The target is a carbohydrate binding domain from Lentimicrobium.

Target sequence: MRGILSMIPAIVLLSACGNPPEANQPEKPQIVEIITDLENPDSLLAAQPLAWKNGSTLREGMAFSGKFASHLDAENEYSFVFEQKLGYISTLLPARITYEAQVYSEKPAPGGYMVVSIDDKGYYQSYPIADFFARGGDWRKVRSTYELPDSLEPADLIKVYIWNNRESELLVDDISLQFELIPEKKQ

Starting minibinder: GITKEELRRLYEEVVKNLPLTEEERKKIVEGNLKGPQPVPLGNYEVEIIITKEGDDVDTLITIRPRKQ

The predicted pose of the binder on its target:
Amino acid sequence: MRGILSMIPAIVLLSACGNPPEANQPEKPQIVEIITDLENPDSLLAAQPLAWKNGSTLREGMAFSGKFASHLDAENEYSFVFEQKLGYISTLLPARITYEAQVYSEKPAPGGYMVVSIDDKGYYQSYPIADFFARGGDWRKVRSTYELPDSLEPADLIKVYIWNNRESELLVDDISLQFELIPEKKQ
Amino acid sequence: GITKEELRRLYEEVVKNLPLTEEERKKIVEGNLKGPQPVPLGNYEVEIIITKEGDDVDTLITIRPRKQ
């Protein structure tokens, strides 16, 4: 009579064979980082995923690294611009972008803004660069972080750049864009 | 540590979300399984860095223009 009752415990052992680590693993976003030291102007203007615009600002001369930097002045108000559809960066949409660059200014409190826009979603946010400068005549790493709207679509065009507000001469080099992507199961 | 099979699965999961052909995805995975390195794809190169400490897996995908 003991054999029939002992077979029921074997069913319980099947439930213990699950994959607990995968079920309980924290889900962390993937980061896509797009970087350039601006040293290969022709290849930087190539299509996807490195969709850069405003290459006429790239000039040989003083630079943080190498020979080339993006030059802003009274007639060139915008830096080298990253401009790309979100779907050409990743099949996952971003929740956050972080912009970093090396910026040179003769002024200790230069006018200028780090800008992200997504016109199709009415998103525009800018942050000043002046707070990163203690004095003029040196290179400073500027950084800004943008919380993006949750309504984004792969066809949305993002633009990322520095705008000098027509009053500052700036050099921009060593640009980094980090896209923090929303995990597939949360989209 | 991380096994080669686990690392392959992590690389495969990462590249599926890049706008690449299946052949390009395989190139990146097999290239990085030989050791972390940038993989050339057209006018750019792609490097995937996976860091695992316990249960935490951090993934960074770096895309940069190729030097010419």

The structures here are predictions, and the binding outcomes are computed from their interfaces, not measured.

What happens when the binder's third strand takes D56I, I61H and R64F together? Predicted binding is greatly reduced, and the mutant cannot be placed reliably. Binder I61 had paired its backbone with target I31 and E33 while resting on V32; binder R64 lay against target I35, and D56 had no stable partner. A polar histidine may disturb this strand pairing, though any of the replacements could be responsible. The starting design remains the parent sequence, the one that new replacements are made on.

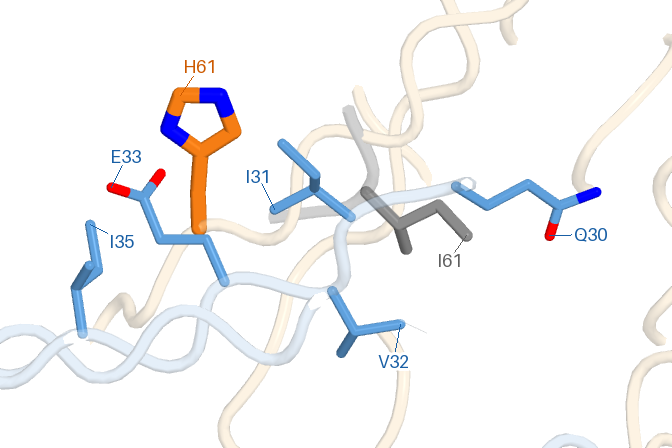
I61H laid onto the earlier pose by target I31, V32 and E33, with the old side chain gray, the new orange and the target blue. Only one of the repeated predictions is pictured each time, with dashes for its possible hydrogen bonds; only those that persist from model to model count as bonds in the text.

How does the binder fare with D58K and L60A in that strand, plus K67A in its tail? It is a much poorer predicted binder with no trustworthy pose, and is dropped. D58K reverses a charge that paired with target K28, L60A trims a side chain that covered target I31, and binder K67 had no consistent contact. Either strand replacement could plausibly loosen the interface.

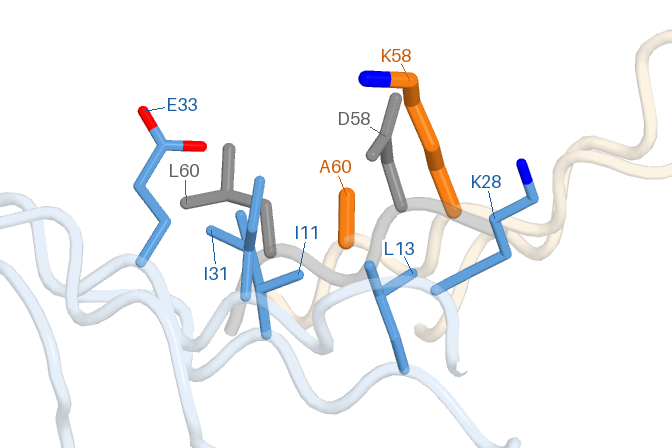
D58K and L60A, with target residues including K28, I31 and E33.

What does K4E, a charge reversal in the first helix, do alone? Predicted binding is improved, and this becomes the parent sequence. Neither side chain holds a contact with the target. The pose shifts and binder I63 leaves target P49, but the contacts do not explain the gain.

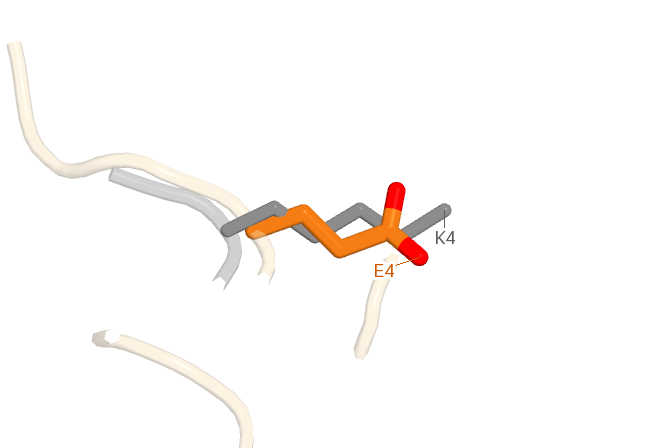
K4E, with the old binder laid onto the new pose and no target residue close enough to draw.

What about a bulky aromatic in the tail, K67W? Predicted binding is sharply reduced, so the lysine stays. It only grazed target N40, whereas the tryptophan forms a hydrogen bond to that residue through its backbone. The pose also moves, which may cost more than the added bond is worth.

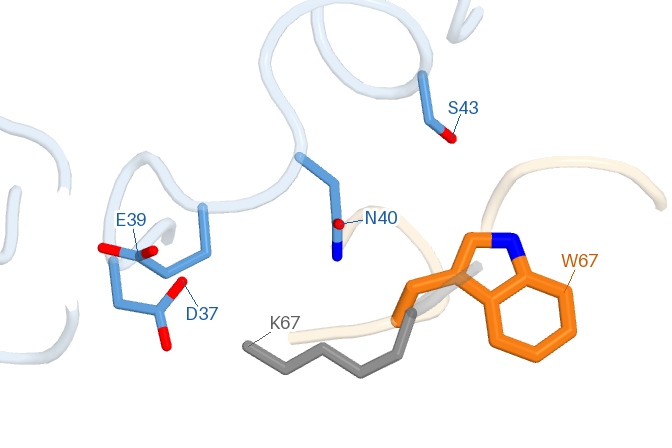
K67W beside target D37, E39, N40 and S43.

Where do L10Y and E13K in the first helix lead when joined by D58R in the third strand? To a far poorer predicted binder, which is set aside. Neither helix position engages the target before or after. Binder position 58 gives up its salt bridge with target K28 and, in a different pose, bonds to the backbone of target D131 and leans on F132. This alternative placement appears less favorable.

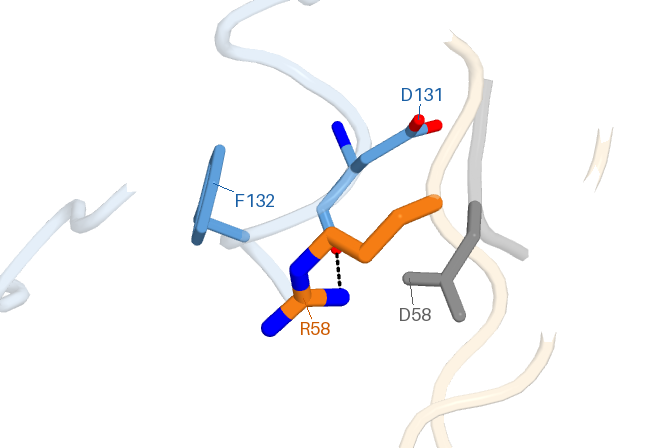
D58R near target D131 and F132, with the old binder laid onto the new pose.

And if L10Y and D58R come with the third-strand replacement L60K instead? Predicted binding is improved, and all three enter the parent sequence. Binder K60 keeps the leucine's contact with target I31 and adds a salt bridge to E33, a natural use of lysine's greasy stem and charged tip. Binder R58 lies along target K28 and I31 and bonds to the backbone of P29, perhaps offsetting the repulsion from K28.

Meanwhile, binder Y10 settles on target P20 and P21, as aromatic rings often do on prolines. In the shifted pose, binder I2 and L7 also reach target P20 and binder I50 pairs backbones with target G18, although binder T59 leaves target Q30. The gain belongs to the combination, since no replacement is tested alone.

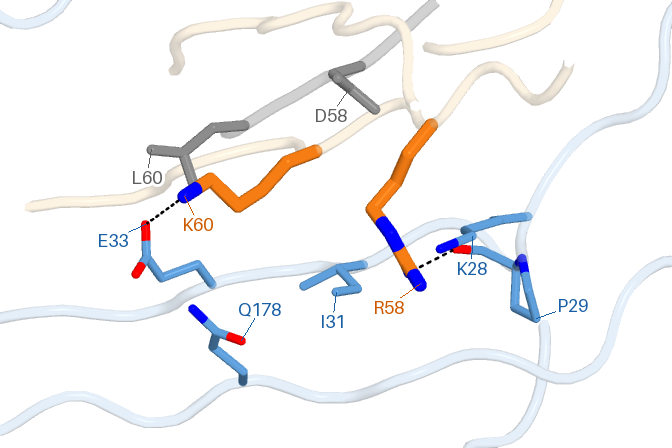
D58R and L60K among target K28, P29, I31, E33 and Q178.

Does T3S, in the binder's opening loop, matter? Predicted binding is essentially unchanged, and the parent sequence stands. Neither residue has a lasting target contact, so the missing methyl group probably has little to affect.

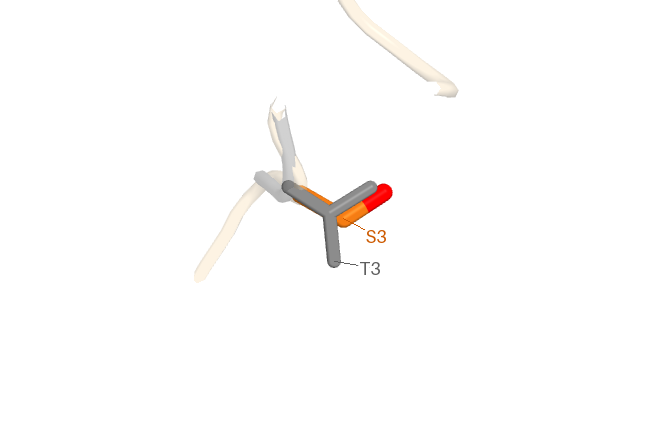
T3S, with no target residue near enough to show.

What follows from E53D in the second strand, D56Q in the third and R66F in the tail? Predicted binding is reduced, and the mutant is not kept. Binder D53 preserves the salt bridge to target K28, and binder Q56 touches target P26 as well as K28. Binder position 66 loses a faint contact with target S43, while binder P65 gains one with target L50. These small differences offer no clear cause.

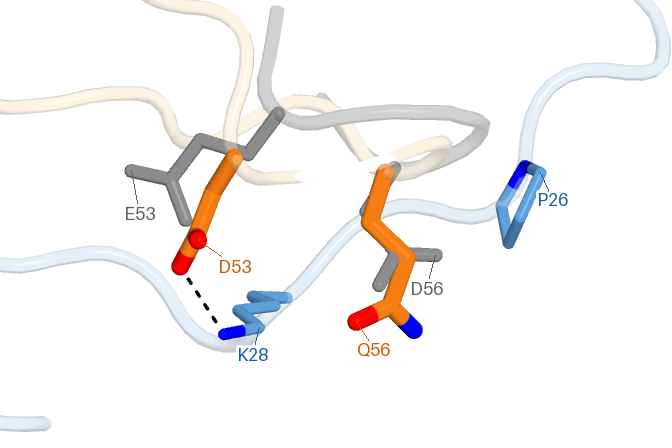
E53D and D56Q next to target P26 and K28.

How does T3S do alongside E13K in the first helix and R25K in the second? This mutant is a better predicted binder and takes over as the parent sequence. Binder K13 forms a salt bridge with target E27, where the glutamate had no steady partner. The backbone of binder V14 gains a hydrogen bond to target Q30, and target K28 switches its salt bridge from binder E53 to D56. With binder positions 3 and 25 still unengaged, the new charge pair is a likely contributor, though it is not isolated. E13K made no such bridge in the earlier, differently posed mutant, so context seems to matter.

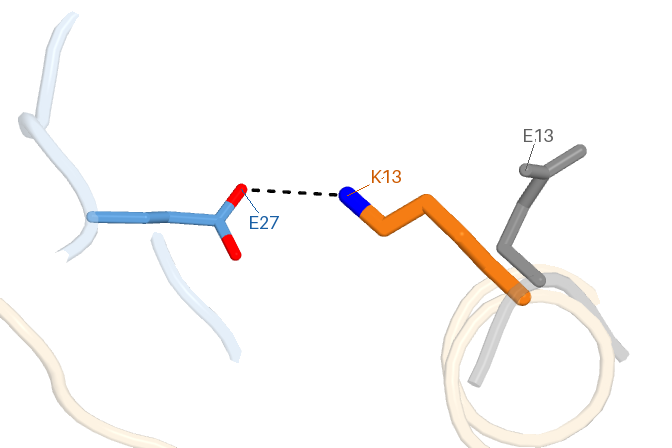
E13K with target E27.

What is the effect of V14Y in the first helix, N43Y in a loop and V57N in the third strand? Predicted binding is greatly reduced, no dependable pose emerges, and the mutant is discarded. Binder V57 had nestled against target P21 and Q25 while pairing backbones with P26 and K28. Asparagine is more polar and less inclined to form strands, so it may fit badly. The tyrosines could also interfere, as binder V14 bonded to target Q30 and binder N43 brushed target S43.

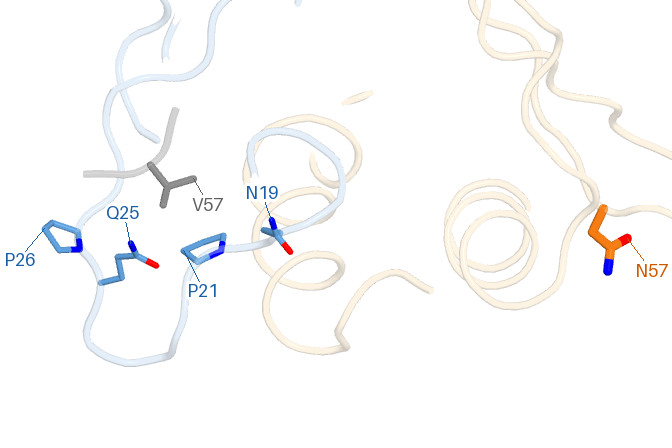
V57N laid onto the earlier pose, with target N19, P21, Q25 and P26.

Suppose a loop takes P36F, the second strand Y44F and the third T62K? The result is a poorer predicted binder, and the parent sequence holds. Binder F44 finds new hydrophobic contacts with target P49 and L50. However, binder F36 loses the proline's contact with target C17, and binder K62 keeps target I35 but loses the threonine's hydrogen bond and packing with E33. The losses may outweigh the gain, and a lysine placed near a glutamate evidently need not form a salt bridge.

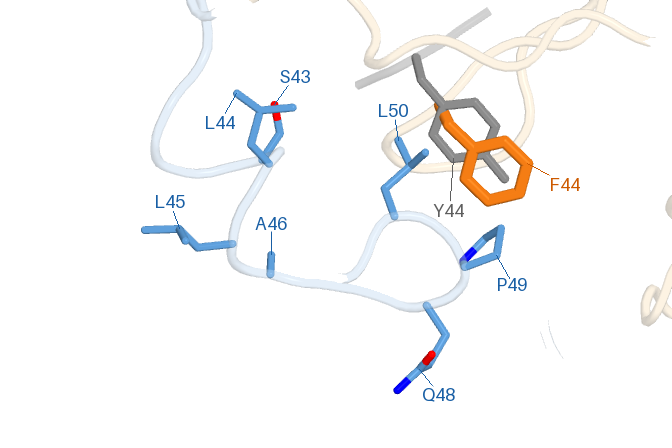
Y44F with target residues including Q48, P49 and L50.

What comes of L7P in the first helix, N43M in a loop and I50V in the second strand? Predicted binding stays about level, and none is carried forward. Binder P7 and V50 only skim the target's G18 to P20 stretch, where their predecessors packed, and binder I2 leaves target P20. In return, binder M43 rests on target S43 and A46, and binder P36 reaches target G18. Target K28 trades its salt bridge back to binder E53. The changes may roughly cancel.

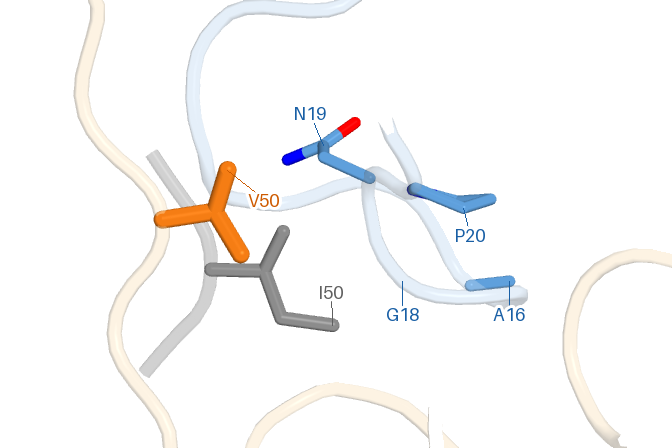
I50V near target A16, G18, N19 and P20.

How does the first helix respond to Y10E alone? Predicted binding is strongly reduced, so the tyrosine is retained. Its ring had covered target P20 and P21; the glutamate meets target L14 in a shifted pose. Binder I2 and L7 lose target P20, and binder K13 loses its bridge to target E27. A charged side chain seems a poor substitute for a ring that helps seat the helix on the prolines.

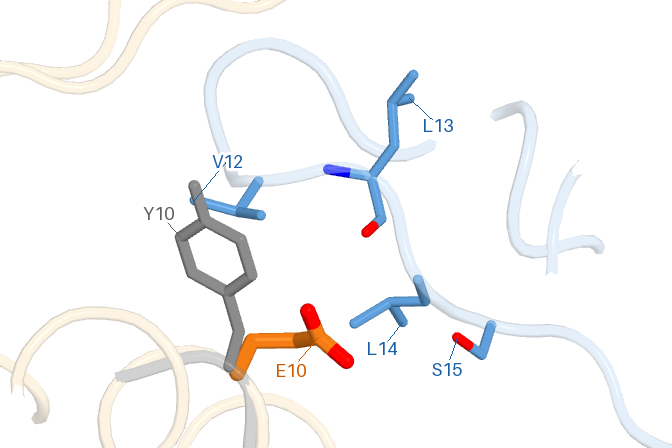
Y10E near target V12, L13, L14 and S15, with the old binder laid onto the new pose.

Does one extra carbon in the third strand, V57I, make a difference? Predicted binding is effectively unchanged, and the valine stays. Isoleucine makes the same contacts with target P21 and Q25 and the same backbone bonds with P26 and K28, though binder I50 slips off target N19. Both side chains are branched, hydrophobic and comfortable in strands, which probably explains the tolerance.

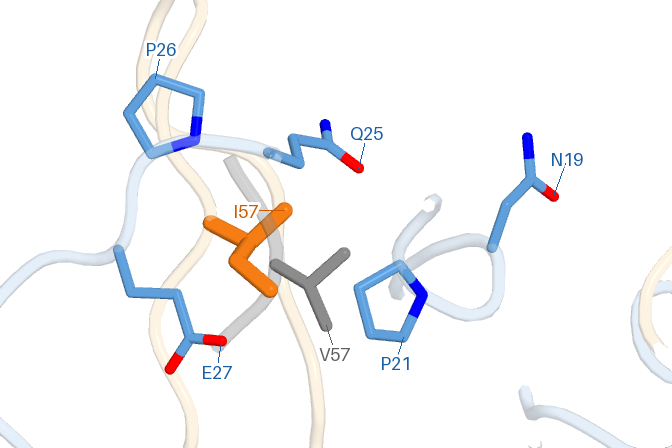
V57I among target N19, P21, Q25, P26 and E27.

What if Y10F removes a hydroxyl from the first helix? The mutant is about as good a predicted binder as the parent sequence, which is kept. Phenylalanine sits on target P20 and P21 just as tyrosine does, suggesting that the ring does the work.

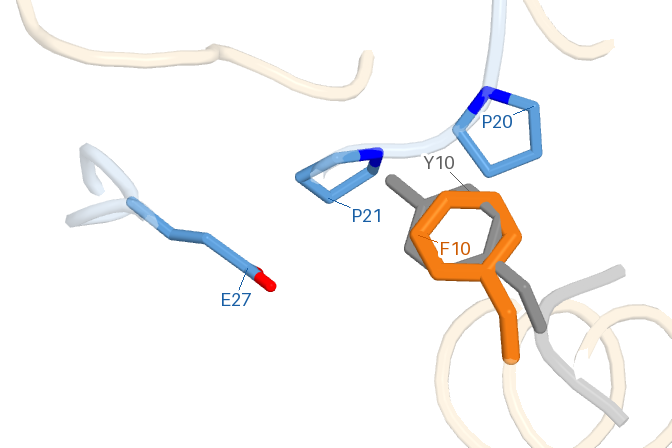
Y10F with target P20, P21 and E27.

How about reversing a charge late in the third strand with R64D? Predicted binding is severely reduced, leaving no convincing pose, and the arginine remains. Binder R64 had rested on target I35, presumably through its long hydrocarbon stem. Aspartate is short, negative and a weak strand former, and any of these traits could contribute.

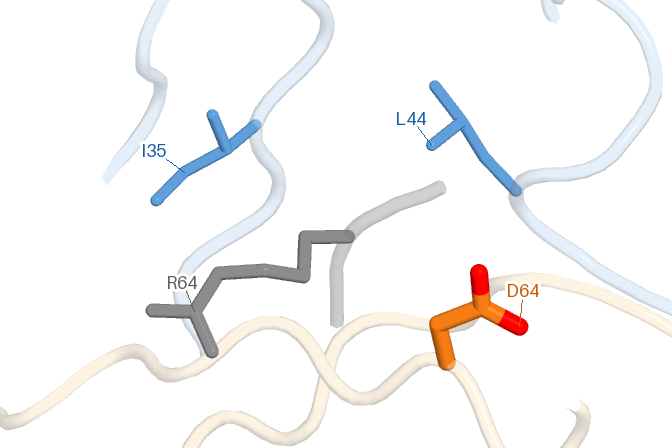
R64D laid onto the earlier pose, beside target I35 and L44.

What happens when Y10F is combined with E53R and D56S in the second and third strands? This is a much poorer predicted binder, and it is not adopted. Binder E53 and D56 had both contacted target K28, with D56 forming a salt bridge. Now the pose shifts and all three replaced positions disengage, while binder I2 and L7 lose target P20 and binder K13 loses target E27. Because Y10F alone is neutral, suspicion falls on replacing the acidic pair beside the target's lysine.

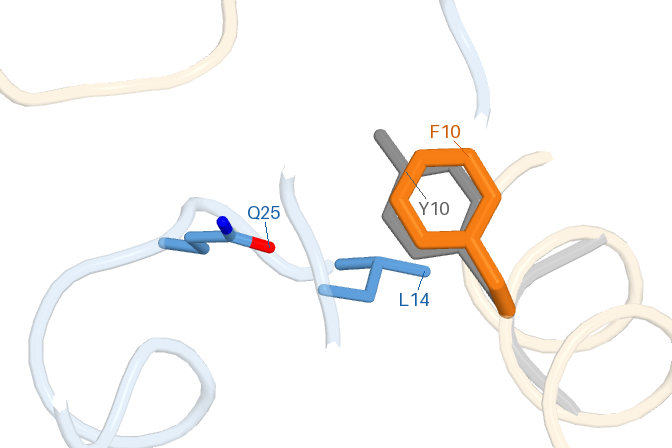
Y10F near target L14 and Q25, with the old binder laid onto the new pose.

The best design overall carries T3S, K4E, L10Y, E13K, R25K, D58R and L60K. It is a far better predicted binder than the start, with a confidently modelled interface.

Final sequence: GISEEELRRYYEKVVKNLPLTEEEKKKIVEGNLKGPQPVPLGNYEVEIIITKEGDDVRTKITIRPRKQ

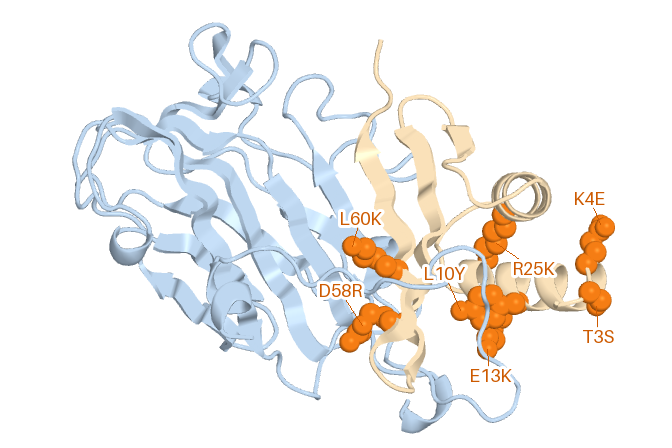
The final complex, with the target pale blue, the binder pale orange and the side chains that differ from the start as orange spheres.

Against this target, the predictions favor a binder strand, positions 57 to 63, whose backbone pairs with the target between P26 and I35. Along it and just beyond, they favor valine or isoleucine at 57, isoleucine at 61, threonine at 62 for target E33, and long side chains at 58, 60 and 64 that lie over target I31 and I35, with a positive tip at 60 facing E33.

They also favor an aromatic ring at binder position 10 over target P20 and P21, a lysine at 13 facing target E27, and acidic residues at 53 and 56 near target K28. Binder K16, N17 and P19 contact target E184 and the Y88 to L92 segment, though alternatives there are untested. The clearest things to avoid for predicted binding are glutamate at binder position 10, aspartate at 64 and tryptophan at 67. Polar residues at 57 or 61 and removal of the acidic pair also look risky, on the weaker evidence of combined replacements.